Scientist: How does an antibody grip a largely helical surface where arginines and histidines sit among acidic side chains? Burying such groups costs them their water, so they need partners in return. The target is the cobalamin biosynthesis protein CbiX from an unclassified Acidiferrobacter, possibly just one domain of it.

Target: MSPDARRARRVPRGIVTGGEGHLLVAHGSSDTRWRAPFEELARRLACRHPACPVVLSYLERAAPDVPRALSDLYHRGCRQIRVSPLFLSHGRHLQHDLPDLLADARRRHPDLIIVCAPALGERQDFLAALLAVLA

Starting antibody Fv: VH: EVQLVESGGGLVQPGGSLRLSCAASGFTFSYDYMHWVRQAPGKGLEWVASISGYDGYTYYADSVKGRFTISADTSKNTAYLQMNSLRAEDTAVYYCARDDSSGNLAYWGQGTLVTVSS VL: DIQMTQSPSSLSASVGDRVTITCRASQSIIKYLAWYQQKPGKAPKLLIYSASNLQSGVPSRFSGSRSGTDFTLTISSLQPEDFATYYCQQHLSLPYTFGQGTKVEIK

Co-folded model of the target and the binder:
């Protein structure tokens, strides 16, 4: 899975007025070492797409949480937000908590378009890359 | 231990310029926000400007847009506020504050006084 | 911008009194409201964040609550060190905005 030529078309078609933003969602931990790989990923994405704000957020135990991160992107002028859940597993909390948070954001900002990608563990291309690393 | 130290305040005439510094220690500036918050004598707190250590995005209060510039040097763990075209109403104690992206301003410097007077 | 209206602007109280300070947001800020204490010549000190969470090292006599866009800071039994000015701040999004402050004075 190359981050260069095969970058997913995460920008939705039918653009609404306002900029596009990218929200990364990780589970979260108070341990800074746990967060470091996600922070590095976010930094690299931001460098590749300097016109598209990238914000890393967490469901628990770390900041920013999802409501604050969505509000920040909205304040920056984003009216389309792509959400990328960075989970291998999607427990019941993750399947319900994230959709509820996104629904609340749509209610607060009716002009906001949110498109949520599948969790990484649900993507076949990601699983193939993992097999190549582990094999 | 987190510590923030402001410097660069002083007396300046209207239309003049000053550059404030906020030197941080005890944490890595990356992925935190640094904020400038000012307080005019006998008045309340007013947010002025912010910079994300995450992607360098900057935010400004309407009262300072176009006159003030916030920046950071992550290699020195230091944030800066360049203040141009200063006005009498910019007279205040300027605090820097650290935000771990929660929006909670748990760590503040001691403040540096800026006086804009003829 | 989200405006924060704080009341009262000042109050007089005695040691041991229950003190209540209120703050209203001009639009929904969910739970993202912080309370600060400031003494003369000092930087503000964070007391409460996210409406009701007590910052580490803050005495349990301080508490916060939320009802919609109305937020309350309560000091259950005022102590001599609690005479100060108190500010609310919304921390949902930038620009962060502060209430105008409440000065708590000795009666």
């Amino acid at each position: 899975m190359s981050p260069d030529a095969r970058r997913a078309r995460r920008v939705p078609r039918g653009i609404v007025t306002g900029g596009e933003g990218h929200l990364l969602v990780a589970h979260g931990s108070s341990d800074t070492r746990w967060r470091a790989p996600f922070e590095e990923l976010a930094r690299r994405l931001a460098c590749r797409h300097p016109a598209c704000p990238v914000v890393l957020s967490y469901l628990e135990r770390a900041a920013p949480d999802v409501p604050r991160a969505l509000s920040d992107l909205y304040h920056r002028g984003c009216r389309q937000i792509r959400v990328s859940p960075l989970f291998l597993s999607h427990g019941r909390h993750l399947q319900h908590d994230l959709p509820d948070l996104l629904a609340d954001a749509r209610r607060r900002h009716p002009d906001l378009i949110i498109v949520c990608a599948p969790a990484l563990g649900e993507r076949q291309d990601f699983l193939a890359a993992l097999l190549a690393v582990l094999a | 231990e987190v510590q923030l130290v402001e410097s660069g305040g002083g007396l300046v005439q209207p239309g003049g310029s000053l550059r404030l510094s906020c030197a941080a220690s005890g944490f890595t500036f990356s992925y935190d926000y640094m904020h400038w918050v000012r307080q005019a004598p006998g008045k309340g707190l007013e947010w002025v400007a912010s910079i994300s250590g995450y992607d360098g995005y900057t935010y400004y209060a309407d009262s300072v847009k176009g006159r003030f510039t916030i920046s950071a040097d992550t290699s020195k763990n230091t944030a800066y506020l360049q203040m141009n075209s200063l006005r009498a109403e910019d007279t205040a104690v300027y605090y820097c504050a650290r935000d771990d992206s929660s929006g909670n301003l748990a760590y503040w410097g001691q403040g540096t006084l800026v006086t804009v007077s003829s | 911008d989200i405006q924060m209206t704080q009341s009262p602007s000042s109050l007089s109280a005695s040691v041991g009194d229950r003190v209540t300070i209120t703050c209203r947001a001009s639009q929904s800020i969910i739970k993202y409201l912080a309370w600060y204490q400031q003494k003369p010549g000092k930087a503000p000190k964070l007391l409460i964040y996210s409406a009701s969470n007590l910052q580490s090292g803050v005495p349990s006599r301080f508490s916060g609550s939320r009802s919609g866009t109305d937020f309350t800071l309560t000091i259950s039994s005022l102590q001599p060190e609690d005479f100060a000015t108190y500010y609310c701040q919304q921390h949902l999004s930038l620009p962060y905005t502060f209430g105008q402050g409440t000065k708590v004075e000795i009666k």

Colleague: All structures here are models, and their effects on binding are predicted rather than measured. Numbering runs sequentially along each chain. H: and L: mark the antibody's heavy and light chains, and unprefixed residues are the target's. Each round edits the parent sequence, the best design so far.

Scientist: Do H:Y31H, H:Y33L, H:Y59F and H:S101G strengthen the hold on the target?

Colleague: No, predicted binding is far weaker. No reliable pose emerges to explain why. In the parent, H:Y31 hydrogen-bonds to E39 and R43, H:Y33 to D72, and H:Y59 to D72 and R76, while H:S101 lies against A63 and P64. Removing all those hydroxyls may leave polar groups without partners.

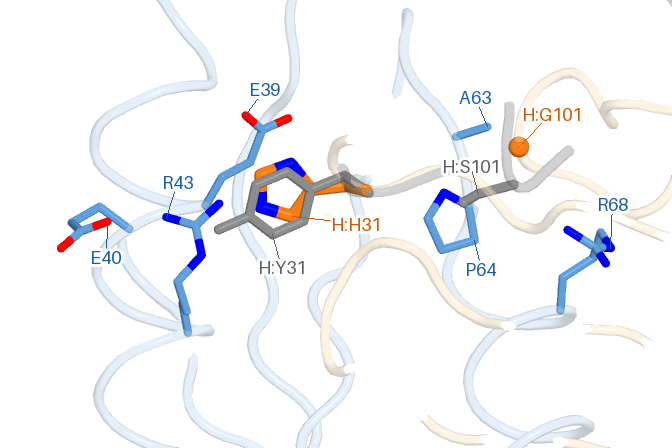
H:Y31H and H:S101G on the parent's pose near E39, R43, A63 and P64, with old side chains gray, new ones orange and target residues blue. Dashes in these pictures mark polar contacts in a single prediction; only those that persist from model to model count as bonds in the text.

Scientist: Up, down or flat after H:Y54L and H:G103N?

Colleague: Sharply down in the prediction, with no dependable pose. H:Y54 rests on A42 and V54, and H:G103 grazes R68. Either edit could be responsible.

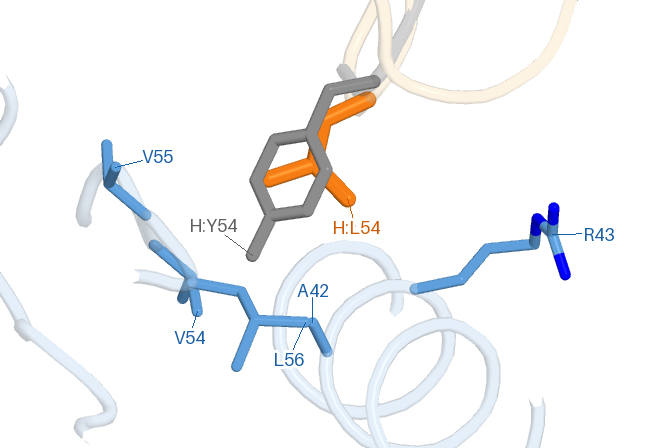
H:Y54L on the parent's pose, beside A42, R43 and V54.

Scientist: Would H:G103E with L:L92Y be preferred over the parent sequence?

Colleague: No, the parent is predicted to bind far better. Glutamate near R68 sounds attractive, but the variant has no convincing pose. The heavy-chain loop may need glycine's flexibility, or tyrosine may fit poorly where L:L92 meets R68 and S71.

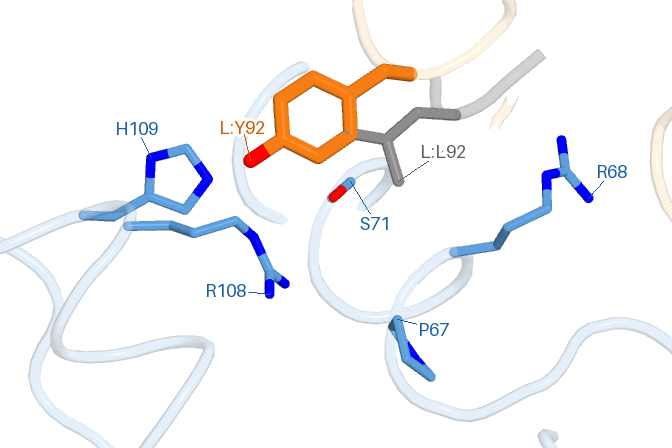
L:L92Y on the parent's pose, near R68, S71 and R108.

Scientist: Does it bind better with H:Y31N, H:D100Q, H:S101K and L:L94P?

Colleague: Yes, better by prediction, and this becomes the parent. The pose shifts. H:N31 gives up the tyrosine's bonds to E39 and R43, H:Q100 still only brushes A63, and H:K101 keeps the contact with P64. L:P94 rests against H75, replacing a backbone hydrogen bond. With several other contacts lost, the gain has no clear explanation.

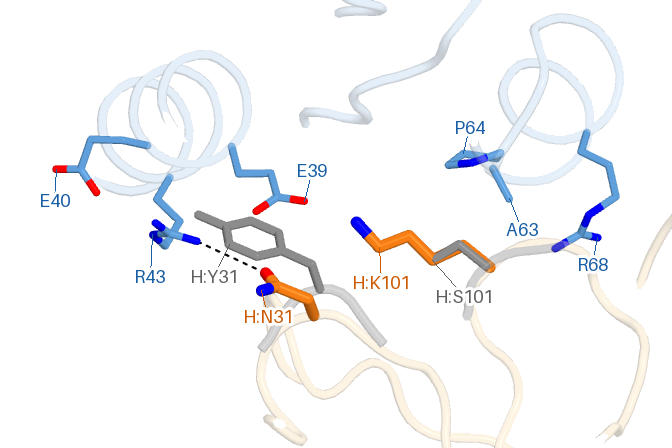
H:S101K and H:Y31N, with E39, R43, A63, P64 and R68.

Scientist: What do H:K101S and L:A51T do to binding?

Colleague: Nothing, going by the prediction, so the parent stays. Serine trades the contact with P64 for a backbone hydrogen bond to R68, and L:51 remains off the interface. The lysine therefore looks dispensable.

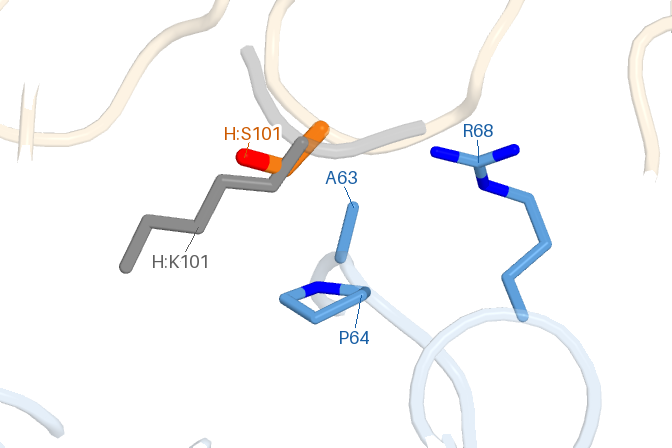
H:K101S, with A63, P64 and R68.

Scientist: Do H:Y33R, H:K101R, L:L92H and L:P94L tighten the grip?

Colleague: No, the predicted grip is much weaker, and the pose is uncertain. H:Y33 bonds to both D72 and R76, so an arginine there might suit the acid yet repel its neighbor. The other edits disturb contacts with P64, S71 and H75, so blame stays shared.

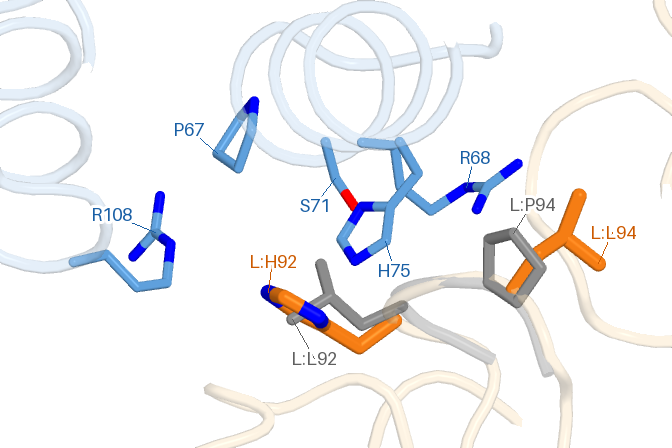
L:L92H and L:P94L on the parent's pose, near R68, S71 and H75.

Scientist: Which way does binding go with H:Y54M and L:I30W?

Colleague: Down, as modelled. Methionine loses the tyrosine's contacts with A42 and R43 and just reaches V54. L:W30 lies against P67 and D104, whereas isoleucine meets R108. Although L:S28 picks up a bond to R108, the exchange apparently doesn't pay.

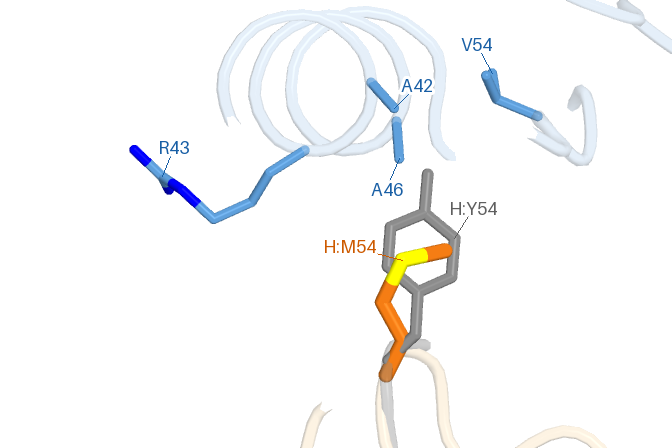
H:Y54M, with A42, R43 and V54.

Scientist: Would H:Y59F with L:Y32I be favored over the parent?

Colleague: No, the parent has the better predicted binding. H:F59 still leans on H75 but cannot hydrogen-bond to D72. L:I32 loses the bond to D65 and most contact with P67. The pose shifts and gains packing elsewhere, but both aspartates lose a hydroxyl partner, a plausible cost.

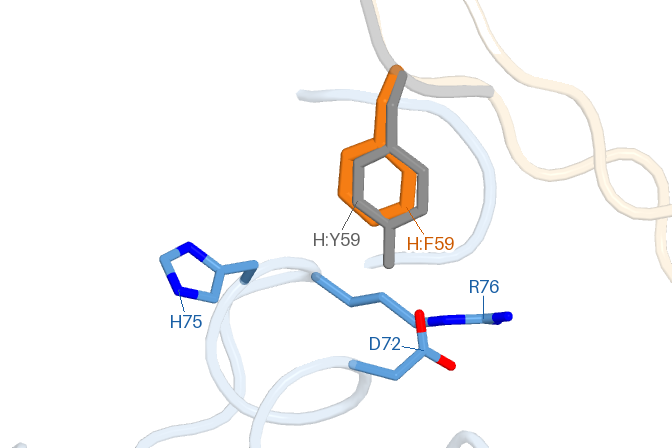
H:Y59F with the old binder laid onto the new pose, beside D72, H75 and R76.

Scientist: Is binding better with H:Y54H and L:L92F?

Colleague: No, it is predicted to be about the same, and neither is kept. In a shifted pose, histidine only skims A42 and R43. L:F92 spreads across P67, S71 and R108 but loses the backbone bond to R68. Gains and losses may cancel.

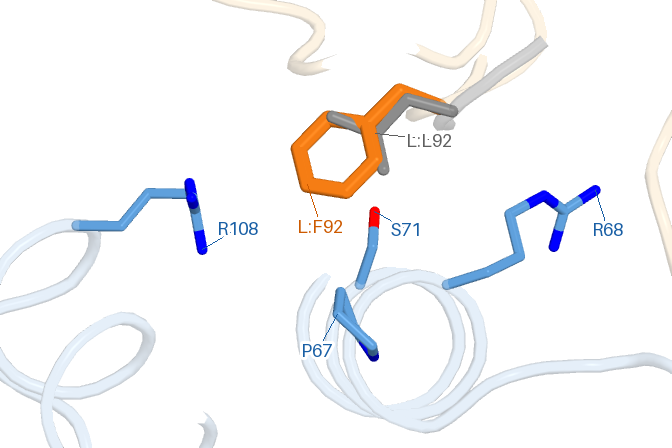
L:L92F with the old binder laid onto the new pose, near P67, R68, S71 and R108.

Scientist: A verdict on H:Y57W with L:S93E?

Colleague: Improvement, in the prediction, and both carry forward. The pose shifts, and tryptophan gives up a bond to R76's backbone but stays against that residue and reaches V16. Broad aromatic rings generally suit arginine. L:E93 touches H75 as serine does, and puts negative charge near a basic patch. Either could help.

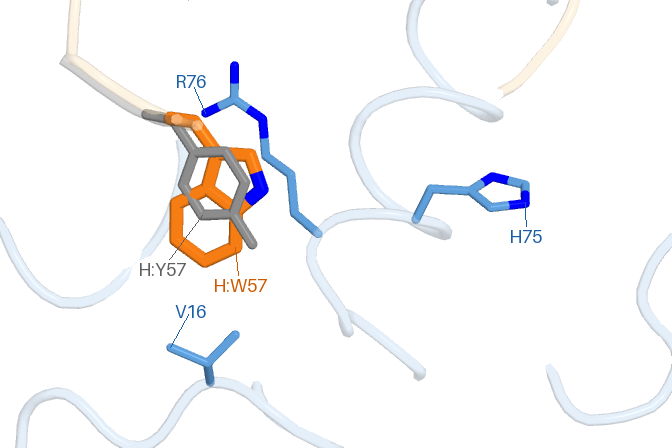
H:Y57W, with V16, H75 and R76.

Scientist: Do H:S102T and L:Y96G strengthen binding?

Colleague: Yes, the models have it stronger, making this the parent. Surprisingly, both positions lose hydrogen bonds to R68. Meanwhile L:E93 gains one to S71, and the L:P94 backbone gains one to H75. Removing the bulky tyrosine may let that light-chain loop settle.

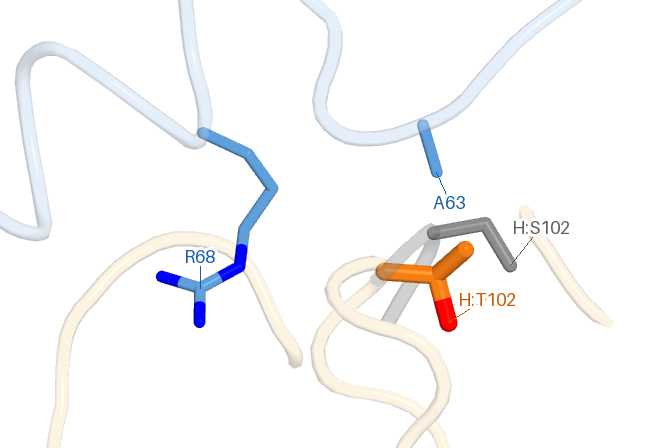
H:S102T, with A63 and R68.

Scientist: Up, down or flat for L:E93S and L:P95K?

Colleague: Predicted flat, so the parent stands. Serine loses glutamate's salt bridge with R108 and its bonds to S71, H75 and H109, while L:K95 merely brushes H75. New contacts from H:K101, L:S28 and L:I30 may compensate.

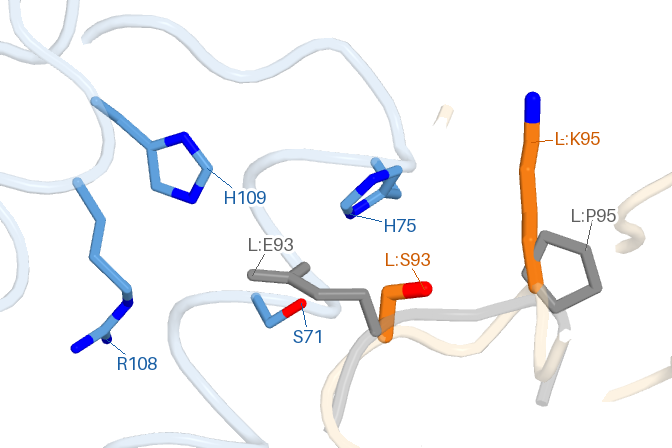
L:E93S and L:P95K, with S71, H75, R108 and H109.

Scientist: Would L:E93L with L:P94Y be preferred?

Colleague: No, the parent is far ahead in predicted binding. Leucine puts a nonpolar group against R108 and H109. L:Y94 still contacts H75, but L:L92 loses its backbone bond to R68. Since serine seems tolerated at L:93, lost charge alone is an unlikely cause. Burying polar groups against leucine, or losing proline's rigidity, may matter more.

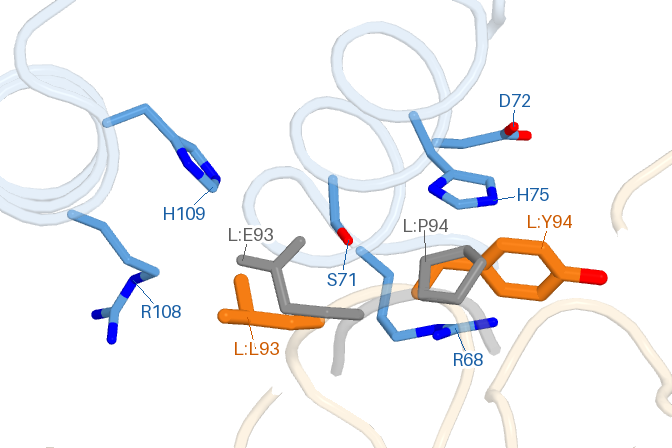
L:E93L and L:P94Y, with S71, H75, R108 and H109.

Scientist: Does it bind better with H:T102S and L:Y32A?

Colleague: No, worse by prediction. H:102 only grazes A63 and R68 either way, whereas alanine abandons L:Y32's hydrogen bond to D65 and its packing against P67. That echoes the isoleucine variant and makes the tyrosine the likelier loss.

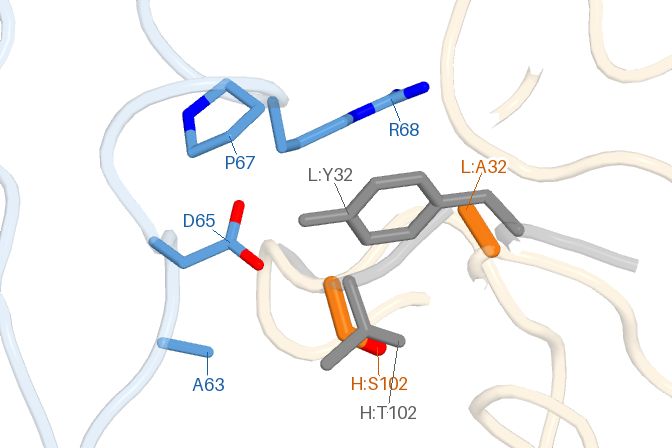
L:Y32A and H:T102S, with A63, D65, P67 and R68.

Scientist: Can you sum up H:D55Y with H:W57Y?

Colleague: A steep predicted decline. H:Y55 forfeits the salt bridge with R76 and hardly reaches R43. H:Y57 still meets R76 but loses tryptophan's contact with P53, and the pose shifts. Earlier parents manage with tyrosine at H:57, so I suspect the missing aspartate most.

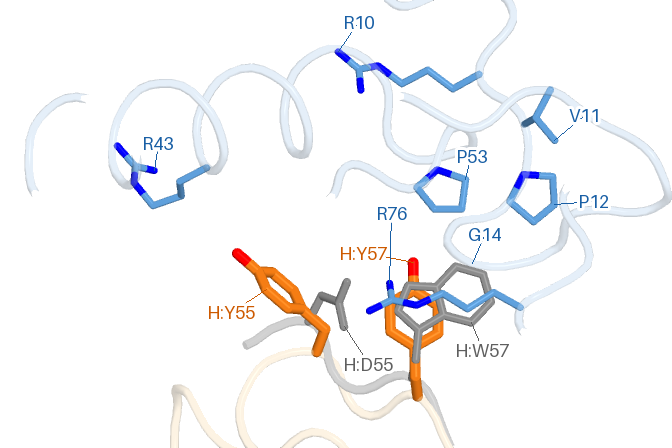
H:W57Y and H:D55Y, with R43, P53 and R76.

Scientist: Do H:Y54S and L:P95K strengthen the hold?

Colleague: Yes, predicted binding strengthens, and both are kept. Neither new residue makes steady contact, and the tyrosine's bonds to A42 and R43 vanish. As the pose shifts, H:Y59 regains a bond to D72's backbone and the H:K101 backbone bonds to R68, though L:L92 and L:E93 lose some contacts. A small residue at H:54 may allow closer seating elsewhere, but neither edit is tested alone.

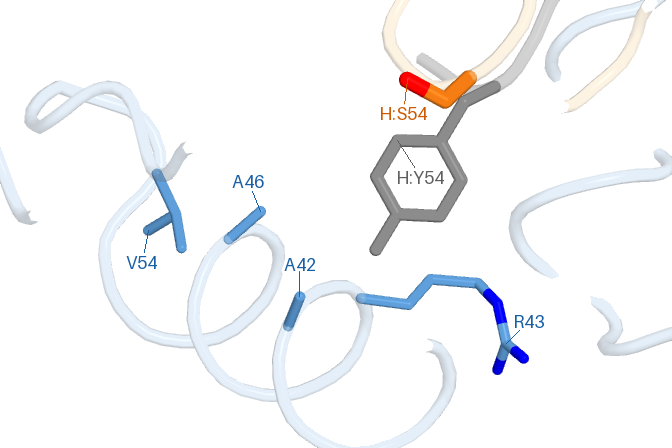
H:Y54S, with A42, R43 and V54.

Scientist: Which design comes out best overall?

Colleague: That one, with far better predicted binding than the start and a confidently modelled interface. It carries H:Y31N, H:Y54S, H:Y57W, H:D100Q, H:S101K, H:S102T, L:S93E, L:L94P, L:P95K and L:Y96G.

Final sequence: VH: EVQLVESGGGLVQPGGSLRLSCAASGFTFSNDYMHWVRQAPGKGLEWVASISGSDGWTYYADSVKGRFTISADTSKNTAYLQMNSLRAEDTAVYYCARDQKTGNLAYWGQGTLVTVSS VL: DIQMTQSPSSLSASVGDRVTITCRASQSIIKYLAWYQQKPGKAPKLLIYSASNLQSGVPSRFSGSRSGTDFTLTISSLQPEDFATYYCQQHLEPKGTFGQGTKVEIK

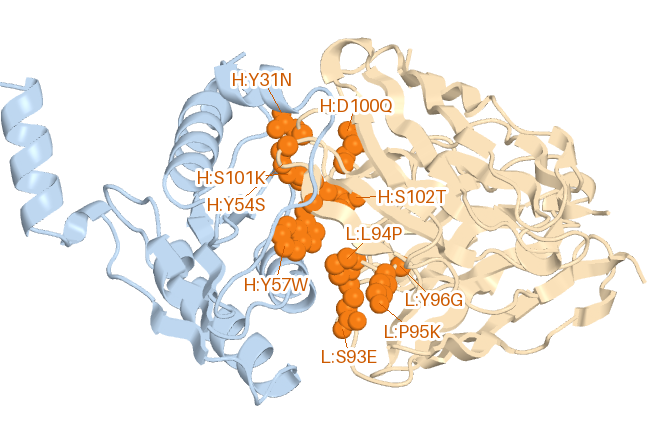
The final complex, with the target pale blue, the binder pale orange and side chains that differ from the start as orange spheres.

Scientist: So what does this target want from a binder?

Colleague: The predictions favor tyrosines that pair a hydroxyl with an aspartate: H:Y33 and H:Y59 at D72, and L:Y32 at D65, where the ring also covers P67. R76 suits an acid at H:55 and a broad aromatic at H:57. R68 is held by backbone hydrogen bonds from H:101, H:102 and L:91, so loop shape probably matters there. The models also favor L:I30 against R108, leucine or perhaps phenylalanine at L:92, and a polar L:93 with proline at L:94 against H75. Small residues are accommodated at H:54 and L:96.

They disfavor variants that strip the aspartate-binding tyrosines, replace H:D55, put a side chain on H:G103, or make L:93 and L:94 bulky and hydrophobic. Because the edits come in groups, these preferences are inferences about individual positions.